# Fitting an antibody to ribosomal protein eL24

The target was eL24, a protein of the large ribosomal subunit.

Target sequence: MPRSHQCSFCGEEVPPGTGIMYVKSDGSTLWFCSSKCRKNALKLRRDARKLKWTKYYQKEERAKI

The binder was an antibody Fv, with residues numbered sequentially along each chain.

Starting design: VH: EVQLVQSGAEVKKPGASVKVSCKASGYTFTNMWMHWVRQAPGQGLEWIGGILPGSGTTKYRRKFQGRVTMTADTSTSTVYMELSSLRSEDTAVYYCTRPDDSRTAGGLAYWGQGTLVTVSS VL: DVQVTQSPSSLSASVGDRVTITCRSSQSQSFLGYLDFLSWYLHKPGKAPQLLIYGASTRASGVPDRFSGSGSGTDFTLTISSLQPEDFATYYCLQNKDLPLTFGQGTKVEIK

A model of the two together, with the target as the first chain:
């Protein structure tokens, strides 16, 4: 059974047959639900914990060490 | 524009204490750690500890636990580092430094000018 | 605590040389597989340290493109493609994922 993946940036479910797979040089994979999340992760290199719209959002102080 | 301005050089005797200030400007003082880093002559950079000024939360390197106290005064945007029971090996340049708030994983982008603390008998 | 080890401790080089410095951490600096919390600094006597590279591979503003960073997870490299007179200094890596922050011991780059 194909299974859904979790978006490597925002944490939302990526339904089977959707989304973007990115294969890193070590052979491991990242999944993105959209080009927005891929750009945030790979081009802009944003910390998902600082963005309120991600499932990883943290209000905690450690996000800016 | 971010500026970190430290207090002037200090000369101390062994066993005394020193309190170095770091006045911050050009950014929001909350939710961003301020760190203290020193370099003794002939030695590398050494993290001493840090403070999150909004909450007053502190973390110190284990070797300084019990001798260092960091405080913040949010009304003046100033962080203080006090080191007690000074020894000759505490002679160093002490820097305050903070991360870049515009860049994730941004490293310590902003540094004070440094404060020389000399401990001699 | 995360231990961070640099290699070499010192090196001698000439202007124009390619210089490579390595940094290894005892714990992965990766977050979610795409961010590495590893930064590189240049330090000269009498001056504050200068941030060169953050996020393992991104140059800080105003840093010349001869400086590049690479690596991920636990193994990282700073490369100076063509050493200039102003590059003779001590270089440090820093793990900045979690407190306590930990610097490498430094690599002194000296003129041959």
């Amino acid at each position: 059974m194909p299974r859904s993946h979790q978006c490597s940036f925002c944490g939302e479910e990526v339904p089977p047959g959707t989304g973007i797979m990115y294969v890193k040089s070590d052979g491991s994979t990242l999944w993105f639900c959209s080009s927005k999340c891929r750009k945030n992760a790979l081009k802009l290199r944003r910390d998902a914990r600082k963005l309120k719209w991600t499932k990883y959002y943290q209000k905690e102080e450690r996000a800016k060490i | 524009e971010v500026q970190l301005v430290q207090s002037g050089a200090e000369v101390k005797k062994p066993g005394a204490s020193v309190k170095v200030s770091c006045k911050a400007s050009g950014y929001t003082f909350t939710n961003m750690w301020m760190h203290w880093v020193r370099q003794a002559p002939g030695q590398g950079l050494e993290w001493i500890g840090g403070i999150l000024p909004g909450s007053g939360t502190t973390k110190y390197r284990r070797k300084f636990q019990g001798r260092v106290t960091m405080t913040a005064d949010t009304s003046t945007s100033t962080v203080y580092m006090e080191l007690s029971s000074l020894r000759s090996e505490d002679t160093a340049v002490y820097y305050c430094t903070r991360p870049d708030d515009s860049r994730t994983a941004g490293g310590l982008a902003y540094w004070g000018q440094g404060t020389l603390v000399t401990v001699s008998s | 605590d995360v231990q961070v080890t640099q290699s070499p401790s010192s090196l001698s080089a000439s202007v124009g040389d390619r210089v490579t410095i390595t940094c290894r951490s005892s714990q992965s600096q990766s977050f979610l597989g795409y961010l590495d919390f590893l930064s590189w600094y240049l330090h000269k006597p009498g001056k504050a340290p200068q941030l060169l590279i953050y996020g393992a591979s991104t140059r800080a503003s105003g840093v010349p493109d001869r400086f590049s960073g690479s690596g991920s997870g636990t193994d990282f490299t700073l490369t100076i493609s063509s050493l200039q007179p102003e590059d003779f200094a001590t270089y440090y890596c820093l793990q900045n994922k979690d407190l306590p922050l930990t610097f490498g011991q430094g690599t002194k780059v000296e003129i041959k």

The site centred on the target's arginine-rich stretch from R45 to R49 and its tail from E61 to I65. Light CDR-L1 and heavy CDR-H3 met the basic stretch, while all three heavy CDRs and light CDR-L3 gathered around the tail.

All structures and shifts in binding described here were computed, and none was checked by measurement. Each design was made from, and compared with, the best one so far, called the template.

## 1. Light L35I

Light L35I left predicted affinity essentially unaltered. In CDR-L1, leucine had rested against target R45 and D47, whereas isoleucine only grazed those two and R46. A hydrophobic side chain of the same size was apparently an adequate substitute, but the starting design remained the template.

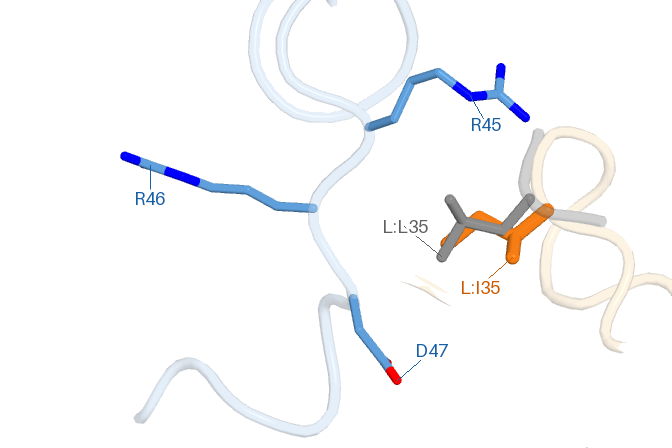
Light L35I beside target R45, R46 and D47, with the old side chain gray, the new one orange and target residues blue. Each close-up shows one of several predicted models, with close polar atoms joined by dashes; a bond that most other predictions lack is treated as absent in the text.

## 2. Heavy S55T/light L101Y

After heavy S55T/light L101Y, the binder was predicted to hold the target far more tightly than the template did. Neither old residue had made steady contact. The threonine in CDR-H2 now lay against target E61 and hydrogen-bonded to it, while the larger tyrosine in CDR-L3 reached target I65.

Elsewhere, heavy H35 replaced heavy P99 against target I65, and the heavy S102 backbone bonded to target K50. A better grip on the tail probably helped, though neither change was tested alone. Both entered the template.

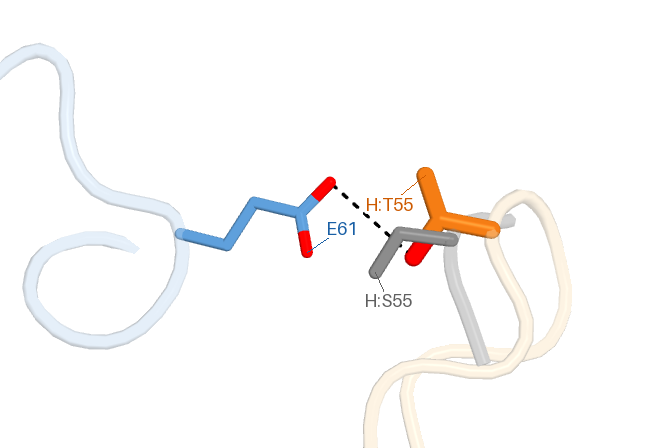
Heavy S55T near target E61, with the old binder laid onto the new pose.

## 3. Light F31R/L35V

Modelled with the target, light F31R/L35V appeared to be a much weaker binder. The phenylalanine in CDR-L1 had leaned on target R49; arginine kept that contact but brought two positive charges together. The shorter valine lost target D47 and only brushed R45. Repulsion, poorer packing or both could have been responsible, and neither change was kept.

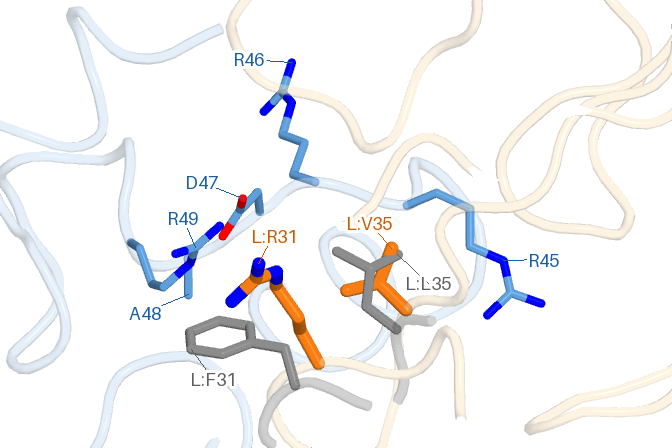
Light F31R/L35V alongside target residues R45 through R49.

## 4. Light G55W

Predicted affinity for light G55W was severely compromised. This CDR-L2 glycine had sat just within reach of target R45, and with tryptophan the complex could not be modelled reliably. There may have been too little room for the large ring, so glycine stayed.

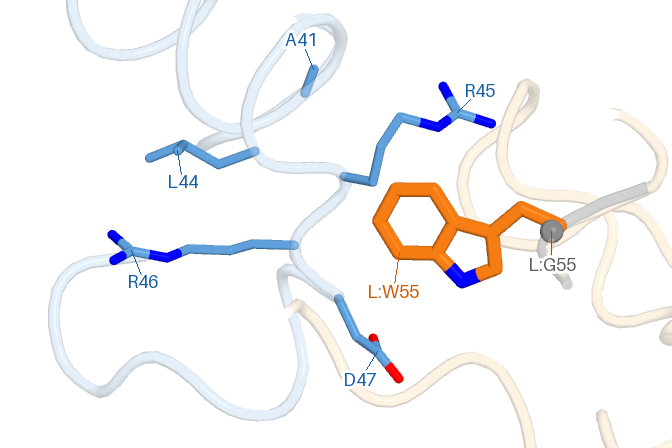
Light G55W laid onto the earlier design's pose, near target A41 and L44 through D47.

## 5. Light G33K/Y101L

With light G33K/Y101L, the binder was expected to hold on far more loosely than the template. The backbone of light G33, in CDR-L1, had hydrogen-bonded to target K24, and light Y101 had contacted target I65. No dependable pose emerged to show whether adding a lysine near another lysine or removing the tyrosine mattered more. The pair was dropped.

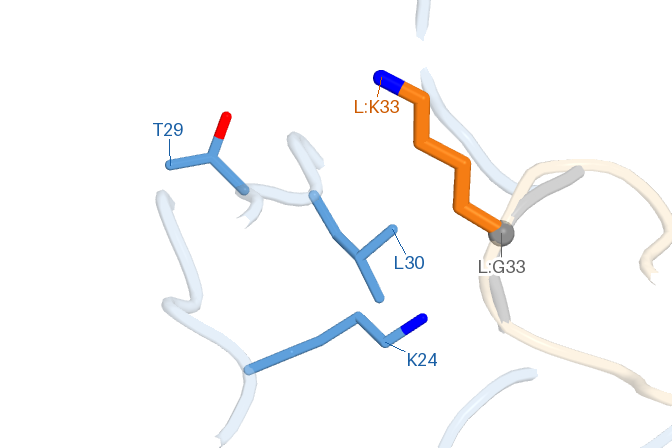
Light G33K with target K24, T29 and L30.

## 6. Light G33D

Light G33D looked like a much weaker binder in the model and was not kept. Aspartate might seem a natural partner for target K24, but glycine had bonded to that lysine through its backbone, and the variant had no convincing pose. The loop may have depended on glycine's small size or unusual backbone freedom.

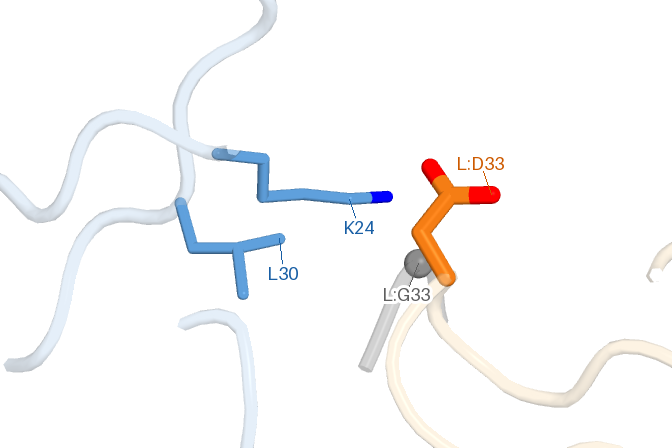
Light G33D with target K24 and L30.

## 7. Light G33S/F37M

Light G33S/F37M sharply reduced predicted affinity. The pose shifted, and the backbone at light position 33 bonded to target R49 instead of K24. Further along CDR-L1, phenylalanine had lain against target D47, while methionine merely skimmed K24. Some heavy-chain contacts with target K50, E61 and I65 also disappeared. Either change could have unsettled the loop, and both were discarded.

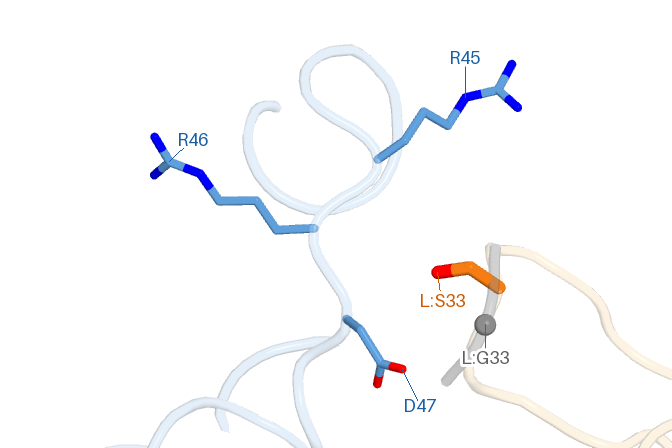
Light G33S near target R45, R46 and D47, with the old binder laid onto the new pose.

## 8. Light L35N

After light L35N, the computed grip was far looser than the template's. Asparagine traded leucine's packing against target R45 and D47 for a hydrogen bond to the R46 backbone. Next door, light Y34 lost its own bond to that backbone and its contact with target F9. New contacts elsewhere apparently could not compensate, and leucine stayed.

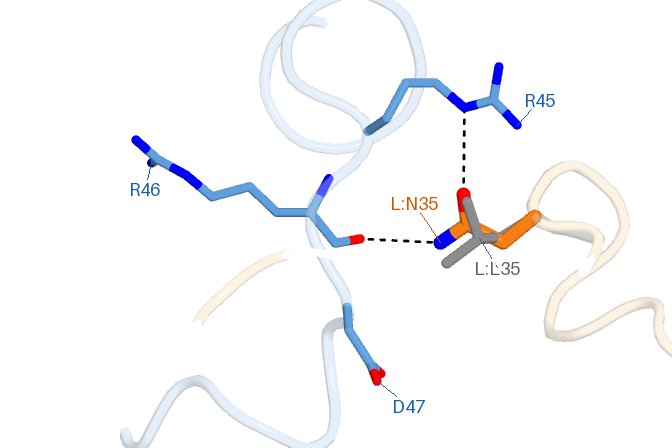
Light L35N beside target R45, R46 and D47.

## 9. Light Y34E

In the modelled complex, light Y34E seemed a far weaker binder. This CDR-L1 tyrosine had nestled against target F9, A41 and R46 and hydrogen-bonded to the backbones of R46 and A48. Glutamate touched target L30 and A41 and kept a bond from its own backbone to R45, but lost the rest.

Even a new salt bridge between light D98 and target R49 did not rescue the design, which suggested that tyrosine's fit mattered more than adding negative charge. The template was unchanged.

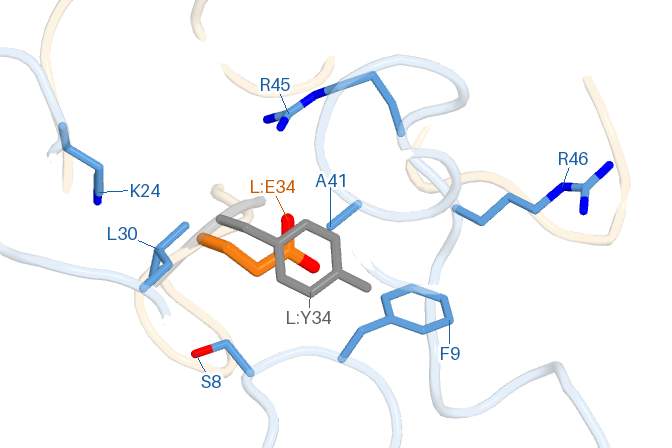
Light Y34E among target residues including F9, L30, A41, R45 and R46.

## 10. Light L35R

Predicted affinity fell steeply with light L35R. Leucine had fitted against target R45 and D47, but the arginine variant could not be placed with confidence. Repulsion from the target's nearby arginines, or simply extra length, might have outweighed any attraction to D47. The change was dropped.

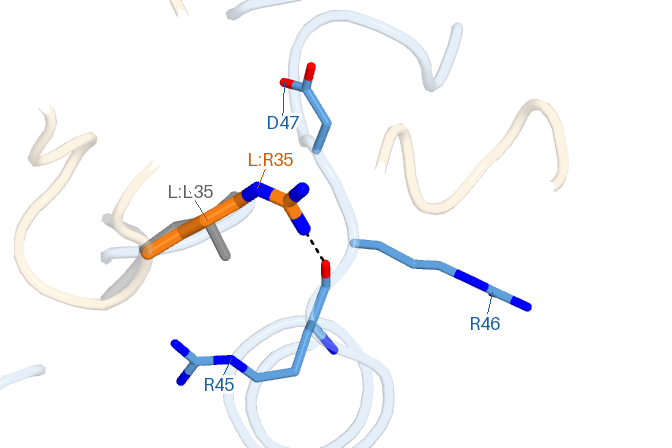
Light L35R beside target R45, R46 and D47.

## 11. Heavy L52N

After heavy L52N, the binder was predicted to hold on more tightly than the template. This CDR-H2 leucine had touched target E61 in the starting design but had no steady partner in the template. Asparagine made only glancing contact with target E61 and A63.

Around it, heavy W33 gained a backbone-to-backbone bond with target K64 and heavy P99 replaced heavy H35 against target I65, although heavy T57 left target E61. The light G55 backbone also bonded to target R45. A small polar residue may have let the tail settle better, and the change joined the template.

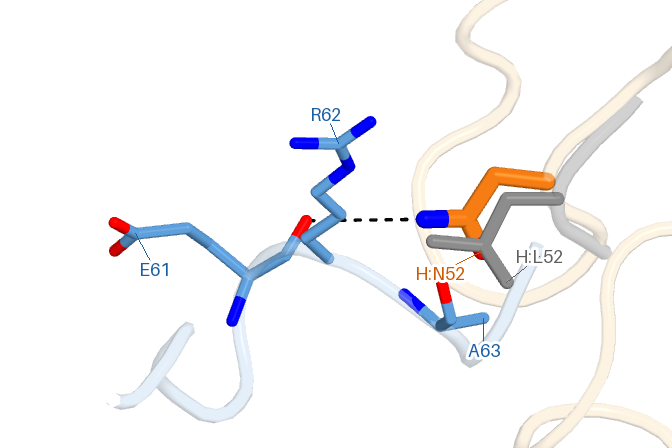
Heavy L52N near target E61, R62 and A63, with the old binder laid onto the new pose.

## 12. Light G33K

Modelled as a single change, light G33K appeared to give a much weaker binder. Glycine's backbone bond to target K24 gave way to bonds with target R49 and the R45 backbone, in a different pose. Lysine seemed unable to fit the existing arrangement, and glycine was retained.

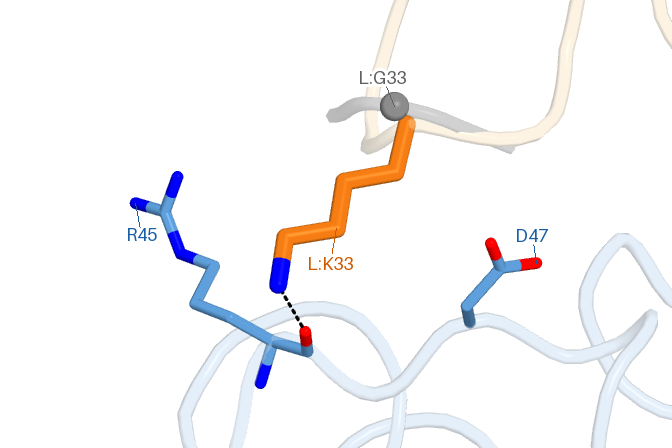
Light G33K near target R45 and D47, with the old binder laid onto the new pose.

## 13. Light S30L

Light S30L improved predicted affinity. The serine in CDR-L1 had made no lasting contact, and leucine only just reached target K24. It may have offered some nonpolar surface to that lysine's long side chain, but so faint a contact did not fully explain the gain. The change was carried forward.

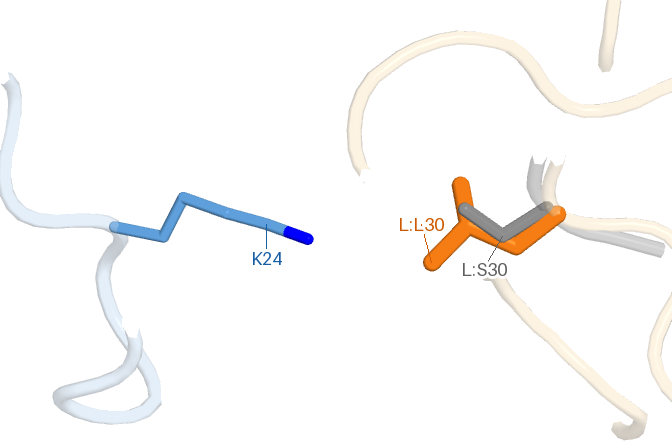
Light S30L beside target K24.

## 14. Light L35S

With light S35 in place of leucine (L35S), the expected hold was far looser than the template's. Serine lost the contacts with target R45 and D47 and found no steady replacement. Light Y34 also slipped from target F9 and R46 toward S8 and L30. As with asparagine, this suggested that leucine helped to position its neighbour, and it stayed.

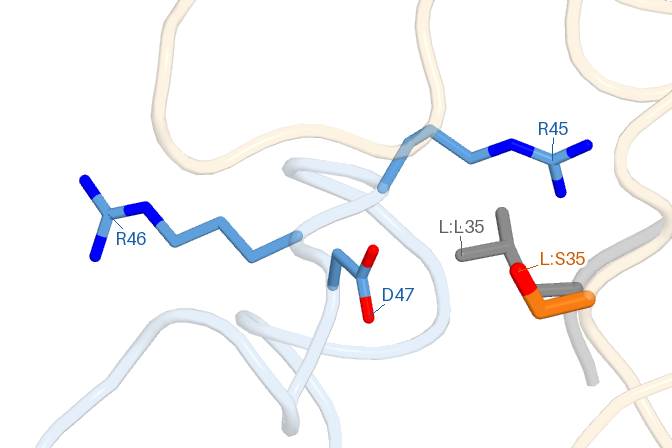
Light L35S beside target R45, R46 and D47.

## 15. Light Y34Q

The light Y34Q variant was modelled as a much weaker binder and was not kept. No trustworthy pose was available to explain it. Glutamine can form hydrogen bonds, but it probably could not replace a ring that fitted against target F9, A41 and R46 while presenting a hydroxyl to the target backbone.

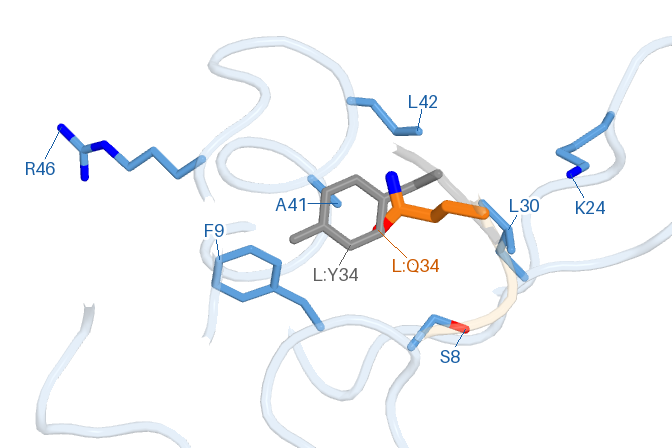
Light Y34Q among target residues including F9, A41, L42 and R46.

## What the target wanted

The best design was number 13, which combined heavy L52N/S55T with light S30L/L101Y. It had a confidently modelled interface and was predicted to bind far better than the start.

Final design: VH: EVQLVQSGAEVKKPGASVKVSCKASGYTFTNMWMHWVRQAPGQGLEWIGGINPGTGTTKYRRKFQGRVTMTADTSTSTVYMELSSLRSEDTAVYYCTRPDDSRTAGGLAYWGQGTLVTVSS VL: DVQVTQSPSSLSASVGDRVTITCRSSQSQLFLGYLDFLSWYLHKPGKAPQLLIYGASTRASGVPDRFSGSGSGTDFTLTISSLQPEDFATYYCLQNKDLPYTFGQGTKVEIK

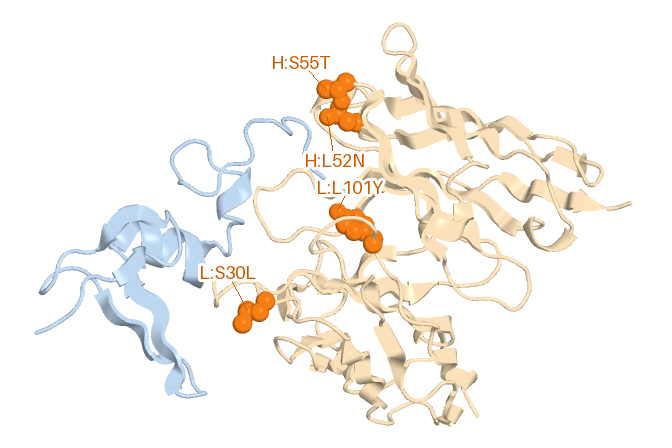
The final complex, with the target pale blue, the binder pale orange and side chains that differ from the start as orange spheres.

Around the target's basic stretch, the predictions favored a precisely shaped light CDR-L1: glycine at 33 with its backbone bonded to target K24, tyrosine at 34 for both packing and hydrogen bonds, and leucine or isoleucine at 35. Leucine was preferred to serine at light 30. In the final model, light F31 and D98 engaged target R49, and light F37 rested on target D47.

At the tail, the predictions favored small polar residues at heavy 52 and 55, near target E61, and tyrosine at light 101, against target I65, although the last two were only introduced together. Heavy W33 spanned this part of the site.

The changes to avoid, by the same predictions, were replacing light G33 or Y34, putting polar or charged residues at light 35, and adding a bulky ring at light 55. A positive charge facing target R49 was also suspect, though it was never tested alone.